# A nanobody against an actinomycete GTP pyrophosphokinase family protein

The starting nanobody meets its target, a GTP pyrophosphokinase family protein from Actinomycetes, through two loops, CDR2 and CDR3. All structures here are models, and every effect on binding is a computed estimate that has not been tested by experiment.

Target sequence: MSSDDDATIQPAGLDPQQIREQFVQMRRLLMVYEHALQTVLLKVDLLRDEFRLERDYNPIEHVSSRVKSPQSITDKARRKGVAVTTESLRANILDIAGLRLICSFQNDIFQVRERLLTHGDLRLREERDYISNPKPNGYQSLHLLVEVPVYLAGGRQWVPVEIQLRTVAMDFWASLEHKIHYKYRGEVPPDLTSSLKLAADMASTMDRTMERLYEEVRSLQPPSEPTEADPMLPLFRALESASMLEQFTRRDDDE

Starting nanobody, numbered sequentially rather than by an antibody scheme: QVQLVESGGGLVQAGGSLRLSCAASGRTDSIYSMGWFRQAPGKERESVAAIYWISGSTHYADSVKGRFTISRDNSKNTVYLQMNSLKPEDTAVYYCAARVEYDGWVRREYDYWGQGTQVTVSS

Co-folded model of the target and the binder:
């Protein structure tokens, strides 16, 4: 009985020609989303160039992107009960294309948000501020759901792209939580859940403390002479290069 | 984890053609995209072409559109750059590069690079 449920391609489903047509349509969908993502990435590149001219450090440390695999898209569509068609997927699966910006400080997140949205060429559809209002499990991030204009032979299409803005500490926490959640297949022990929430509170305190310290250090420096290095850069690089998961794993092994 | 080996460079007369190959080995199942870059003496390295693994979509620098074609051999984990109507300004060291997925996410920067292959276009 359950083996028939495990066979996602049932004999009563699609014939070989219909499967081929769906594959072609999925490939075309992904091309459009990849184009939309590249449009936003170009804006981010330009913004990073502008920050290099305006500041003694770049508030955007790392940029990562994602286009969901066909399997992930299909799986999510099935869970949501939505059709696997271009129109339905664009309307209902809003995280097919994702962008993650890792910023130095919490305030940098909101400044980057303002700069990304200033010219109105991206249409803000939804904003969720999990920095001010963390999720119950401790997750912190700023989520922007934007619509990106993609100009095709058949006209303009608005393509959703999810932008996640985080500090290094927020990103480390999210990565660890994801790996734990995957390991336990969503059944995370209550002790680990409590420890993750405590860790999130500590990360938030660290972010605020480091930002306050950086602001204090800058207020003591004389105005505008070119300098090679931000005095806080070595600390930020140490946190970033440590890879808190790898450092956590290595230190546990050493103990 | 991914090793890239370029081949096919050389000397060619203006107007000629050349085909570069890049063979990928190692953890090739994680490749998200591959691309070609070039660097002329005294200039910064620039993107030439890219191909995305799943969608098959391609992108080209404006300076090479219509002349260069990036393609992929599905069976060999090999990416090609067909260069037609070559000009002296195409003279450069050409590098193959790959971006890979980490937990479903891809960094903006390319993760792995080949050693480069020289292309020289004479007048």

CDR2 faces a target helix, where the nanobody's Y52 hydrogen-bonds to Q38 and its S55 to E34. CDR3 lies along the target's strands, with W105 resting on S64–R66, G98–R100 and Q164. The backbones of V106 and R108 pair with target S65 and V63, and R108 also forms a salt bridge with target D45.

Each candidate carries substitutions in the nanobody and is compared with the current lead, initially this design.

## I54L and V106L

Combining I54L and V106L makes predicted binding weaker. In the lead, I54 in CDR2 grazes target R27 and L30, and V106 bonds to the target's backbone. Leucine favors a strand conformation less than valine, but the candidate cannot be placed reliably, so the cause is unresolved.

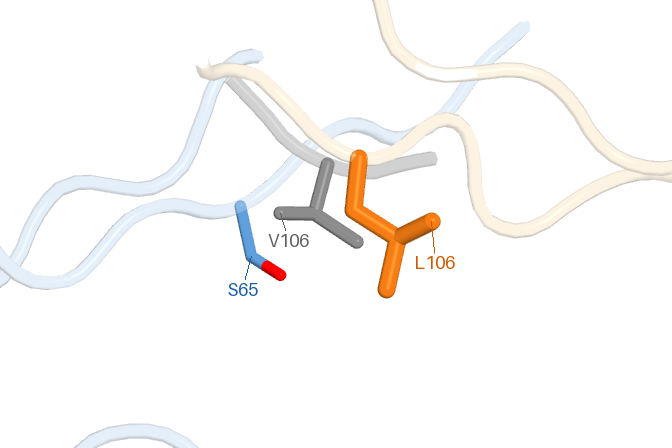
V106L beside target S65, with the old side chain gray, the new one orange and the target blue. These views use one predicted model apiece and draw its polar contacts as dashes; the text goes by what most predictions agree on, which may be fewer bonds.

## G104W and W105E

With G104W and W105E in CDR3, predicted binding is weaker and the pose uncertain. G104, which brushes target S65 and R66, gains a bulky ring, while the broad aromatic face of W105 gives way to a charge. Either could be disruptive.

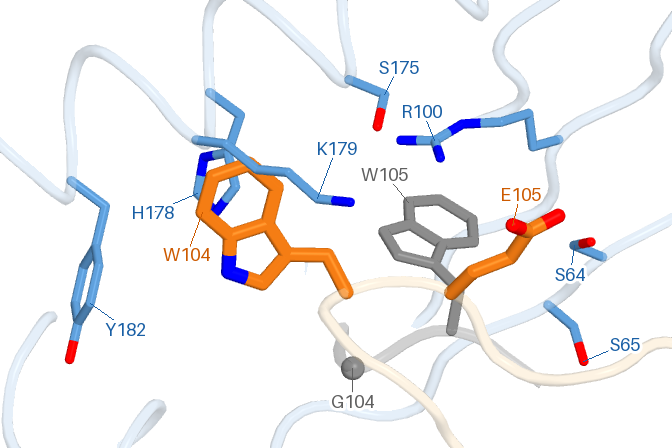
G104W and W105E overlaid on the earlier pose, near target S64, S65, R100 and H178.

## Y52L and G104M

Y52L together with G104M weakens predicted binding, and no dependable pose emerges. Leucine cannot keep the hydrogen bond from Y52 to target Q38, and methionine adds bulk beside the strand. Their effects cannot be separated.

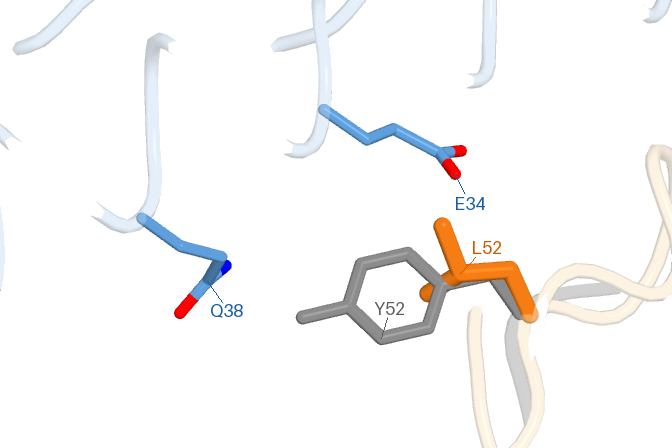
Y52L overlaid on the earlier pose, with target E34 and Q38.

## G104Q

G104Q alone gives weaker predicted binding, again without a reliable pose. Glycine makes only light contact here, so its value may lie in its small size or backbone flexibility. That would also fit the tryptophan and methionine candidates.

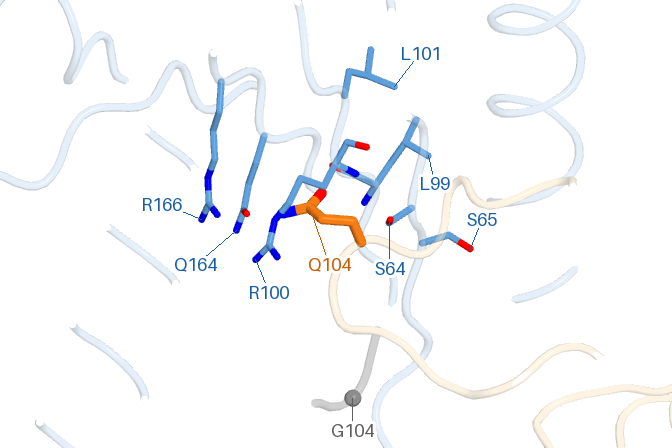
G104Q overlaid on the earlier pose, near target S64, S65, R100 and Q164.

## I54Y and H59Q

The CDR2 pair I54Y and H59Q makes predicted binding much stronger. Where isoleucine grazed the helix, Y54 lies against target S69 and P70, and aromatic rings often stack well on proline. Q59 lightly touches target Q38, whereas histidine had no consistent partner. The contacts point toward Y54, though neither change is tested alone. Both enter the current lead.

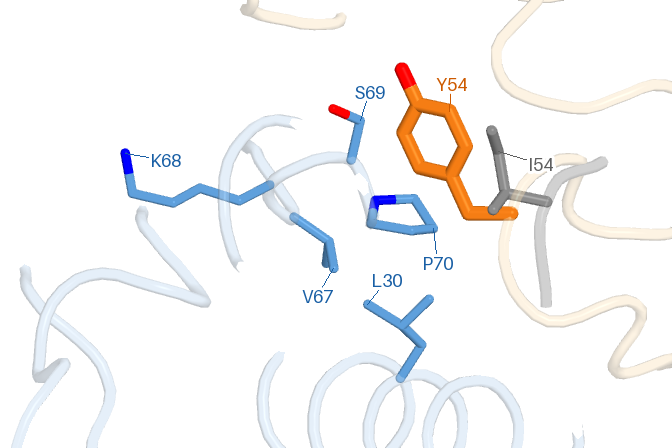
I54Y with target L30, K68, S69 and P70.

## S55E

After S55E, predicted binding is much weaker and the pose is unreliable. In the lead, S55 nestles against target L30 and M31, hydrogen-bonding to E34 and, through its backbone, to R27. Glutamate probably crowds this spot and brings a negative charge close to target E34.

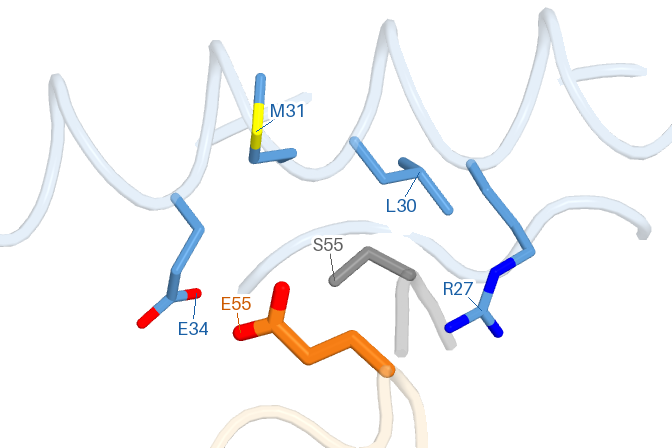
S55E with target R27, L30, M31 and E34.

## Y52R and W105R

Y52R and W105R together weaken predicted binding greatly, leaving no trustworthy pose. Both loops lose an aromatic contact, Y52 on the helix and W105 on the strands. The new R105 might also be repelled by target R66 and R100.

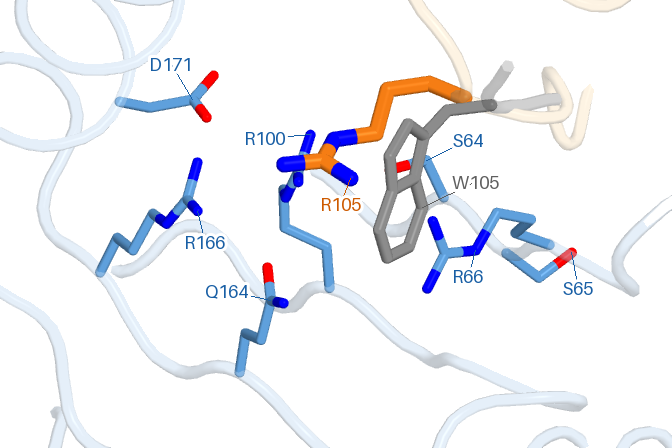
W105R overlaid on the earlier pose, near target S65, R66, R100 and D171.

## Y54N and W105F

For Y54N with W105F, predicted binding is much weaker and placement uncertain. Asparagine offers no ring to target P70, and phenylalanine has less surface than tryptophan to spread over the strands. Keeping position 105 aromatic does not suffice in this pairing.

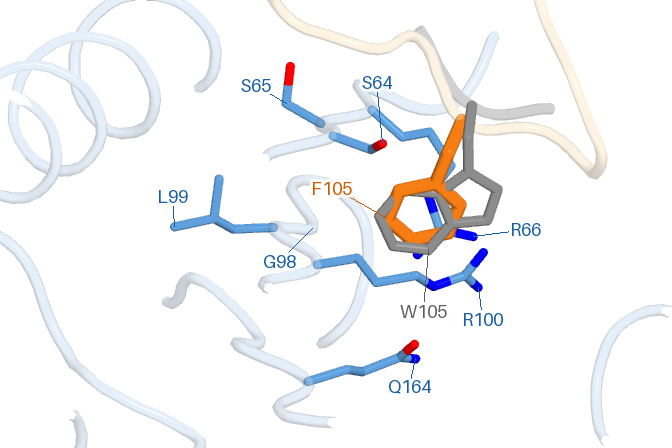
W105F with target S64–R66, G98–R100 and Q164.

## R108G

R108G leads to weaker predicted binding. The salt bridge to target D45 and the contact with L41 disappear, leaving a faint touch on V63. The nanobody's D103 gains contact with target H178, apparently too little to replace arginine's charge and long aliphatic stem.

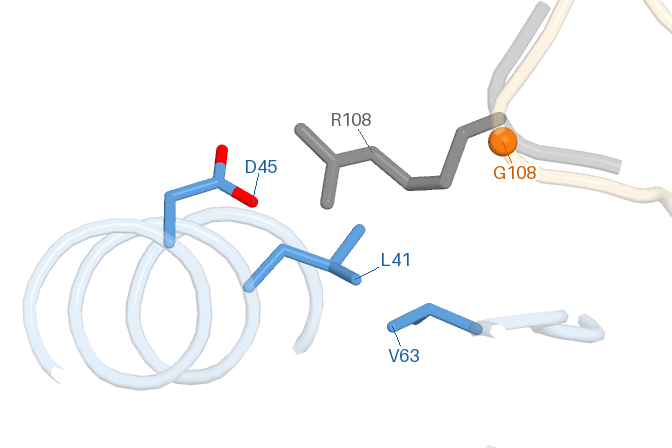
R108G with target L41, D45 and V63.

## S57Y

With S57Y in CDR2, predicted binding becomes much stronger. Serine touched target M31 and hydrogen-bonded to E34; tyrosine covers M31, E34 and H35 and hydrogen-bonds to H35. Elsewhere in the nanobody, Y32 in CDR1 gains hydrogen bonds to target E34 and the V67 backbone, Q59 settles against target Q38, and S55 loses its bond to E34. Wider coverage of the helix plausibly explains the gain, and Y57 joins the current lead.

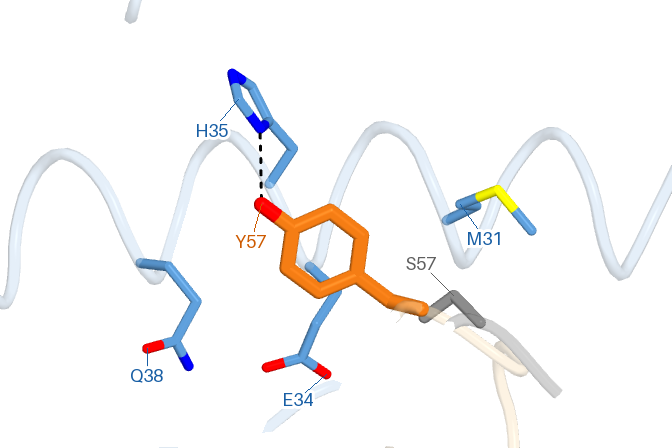
S57Y with target M31, E34, H35 and Q38.

## D103G and R108L

Pairing D103G with R108L makes predicted binding much weaker. L108 keeps the backbone bond and contact with target V63 but loses L41 and the D45 salt bridge. G103 gives up a slight contact with target H178. A new hydrogen bond from Q59 to target Q38 does not appear to compensate.

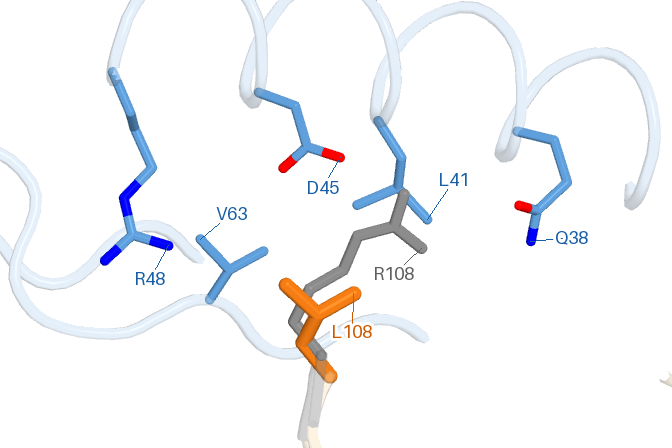
R108L with target Q38, L41, D45, R48 and V63.

## R108D

The charge reversal R108D yields much weaker predicted binding. The nanobody adopts a different pose, in which D108 forms a salt bridge with target K135 and leaves L41, D45 and V63 behind. Repulsion from D45 is a likely contributor.

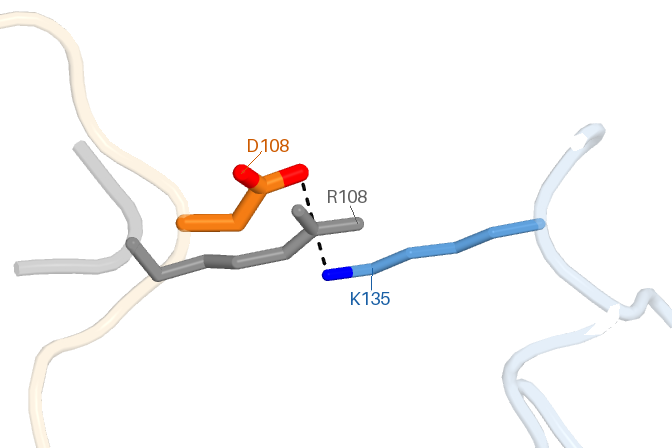
R108D with target K135, the old binder overlaid on the new pose.

## Y32W and V106G

When Y32W accompanies V106G, predicted binding is much weaker. W32 rests on target S65 and R66, without tyrosine's hydrogen bonds to E34 and V67. G106 keeps its backbone bond to target S65, although glycine may loosen the loop. Either change could be responsible.

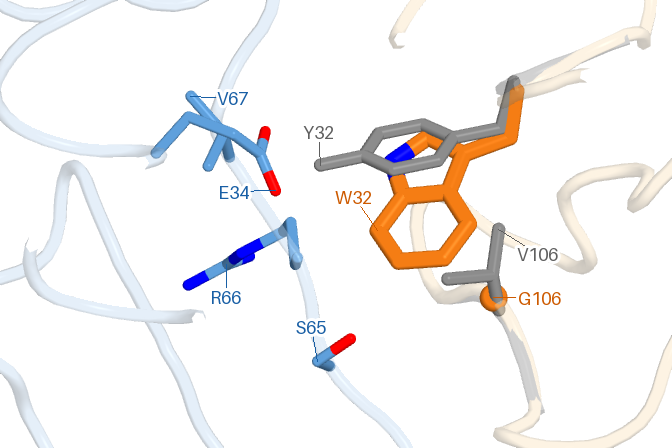
Y32W and V106G with target E34, S65, R66 and V67.

## Y52V and Y102E

Y52V plus Y102E gives weaker predicted binding. V52 still touches target E34 but no longer reaches Q38. The nanobody's Y54 also leaves target S69 and P70, and Y32 loses its bond to target V67. Position 102 in CDR3 has no consistent partner before or after, so suspicion falls on Y52V, without proof.

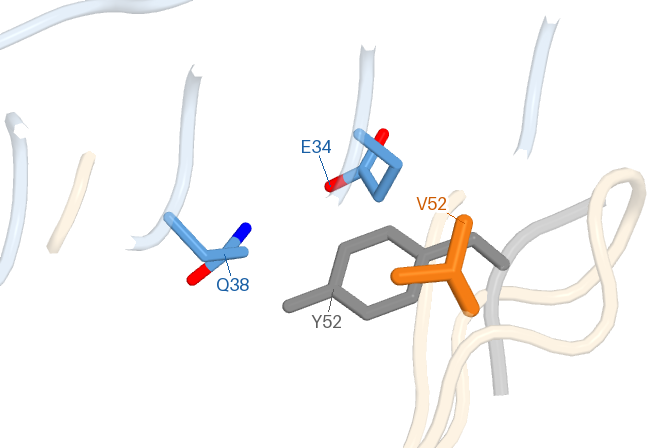
Y52V with target E34 and Q38.

## Y32F and S55Y

With Y32F and S55Y, predicted binding is far weaker and no reliable pose is found. F32 lacks tyrosine's hydrogen-bonding hydroxyl, while Y55 puts a large ring where serine fitted against target L30 and M31. Crowding would be consistent with the S55E result.

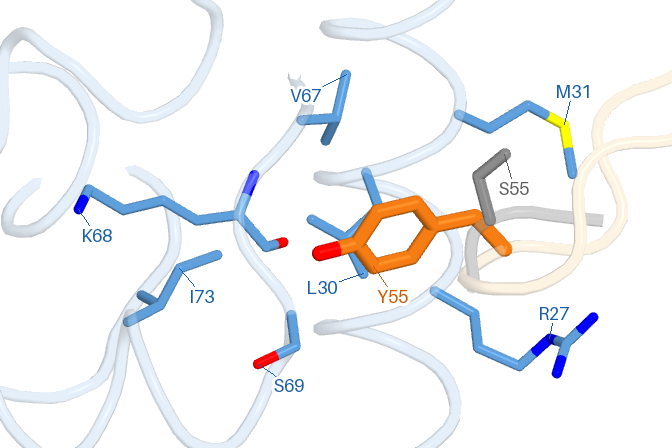
S55Y overlaid on the earlier pose, near target R27, L30, M31 and K68.

## Y52R

On its own, Y52R makes predicted binding much weaker. Arginine forms a salt bridge with target E34 but gives up tyrosine's contact and hydrogen bond with Q38. The nanobody also loses the Y32 bond to target V67 and the Y54 contact with target S69. The tyrosine ring may help position its neighbors, something a complementary charge does not replace.

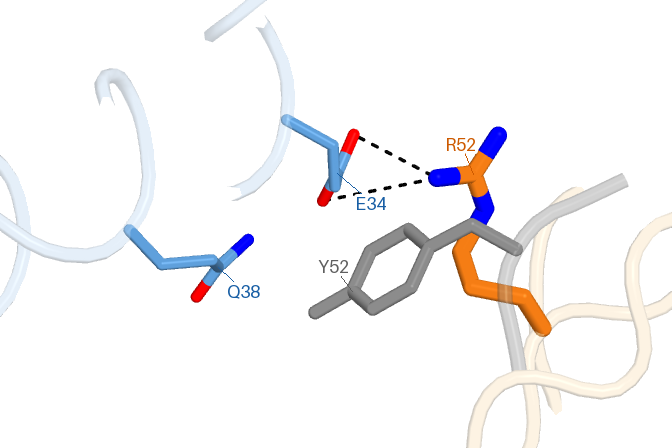
Y52R with target E34 and Q38.

## Y32R and S55G

Together, Y32R and S55G make predicted binding stronger. R32 has no consistent target contact, so the Y32 hydrogen bonds are dispensable in this combination. G55 only skims target R27, L30 and M31. Meanwhile Y54 extends its contacts to target L30 and K68, and R108 hydrogen-bonds to target Q38, although Y57 loses its bond to target H35. Glycine may let CDR2 settle more closely, but neither substitution is isolated. Both are carried forward.

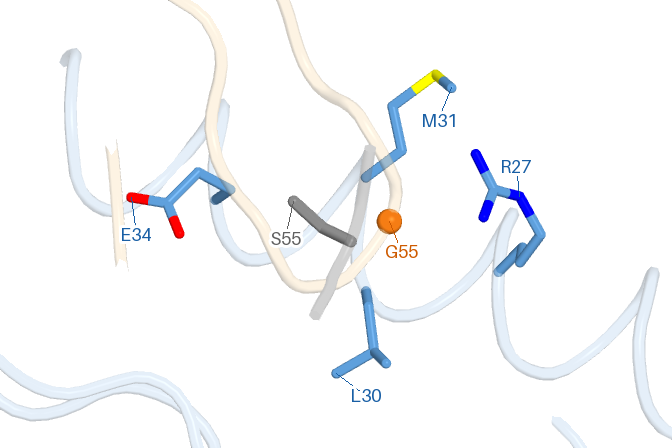
S55G with target R27, L30, M31 and E34.

## The resulting design

The best design carries Y32R, I54Y, S55G, S57Y and H59Q. Its predicted binding is much stronger than that of the starting nanobody, and its interface is modeled with confidence.

Final nanobody: QVQLVESGGGLVQAGGSLRLSCAASGRTDSIRSMGWFRQAPGKERESVAAIYWYGGYTQYADSVKGRFTISRDNSKNTVYLQMNSLKPEDTAVYYCAARVEYDGWVRREYDYWGQGTQVTVSS

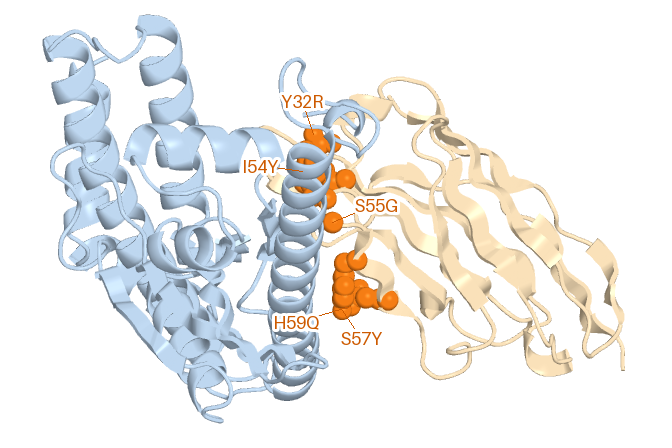
The final complex, with the target pale blue, the nanobody pale orange and side chains that differ from the start as orange spheres.

## What this target asks of a binder

The predictions favor three tyrosines in CDR2: Y52 on target E34 and Q38, Y57 along the helix from M31 to Q38, and Y54 against L30 and the K68–P70 loop. Single substitutions support Y52 and Y57, while Y54 arrives alongside Q59, which touches target Q38. Position 55 fares best when small.

In CDR3, they favor glycine at 104, tryptophan at 105 across the target's strands, and backbone pairing from V106 and R108, although W105 and V106 are only ever changed in pairs. Arginine at 108 suits its site by combining contact with target L41 and a salt bridge to D45. The nanobody's E109 adds a salt bridge to target R48.

The models argue against larger residues at 55 or 104, against removing or reversing the charge at 108, and against trading the Y52 ring for a salt bridge.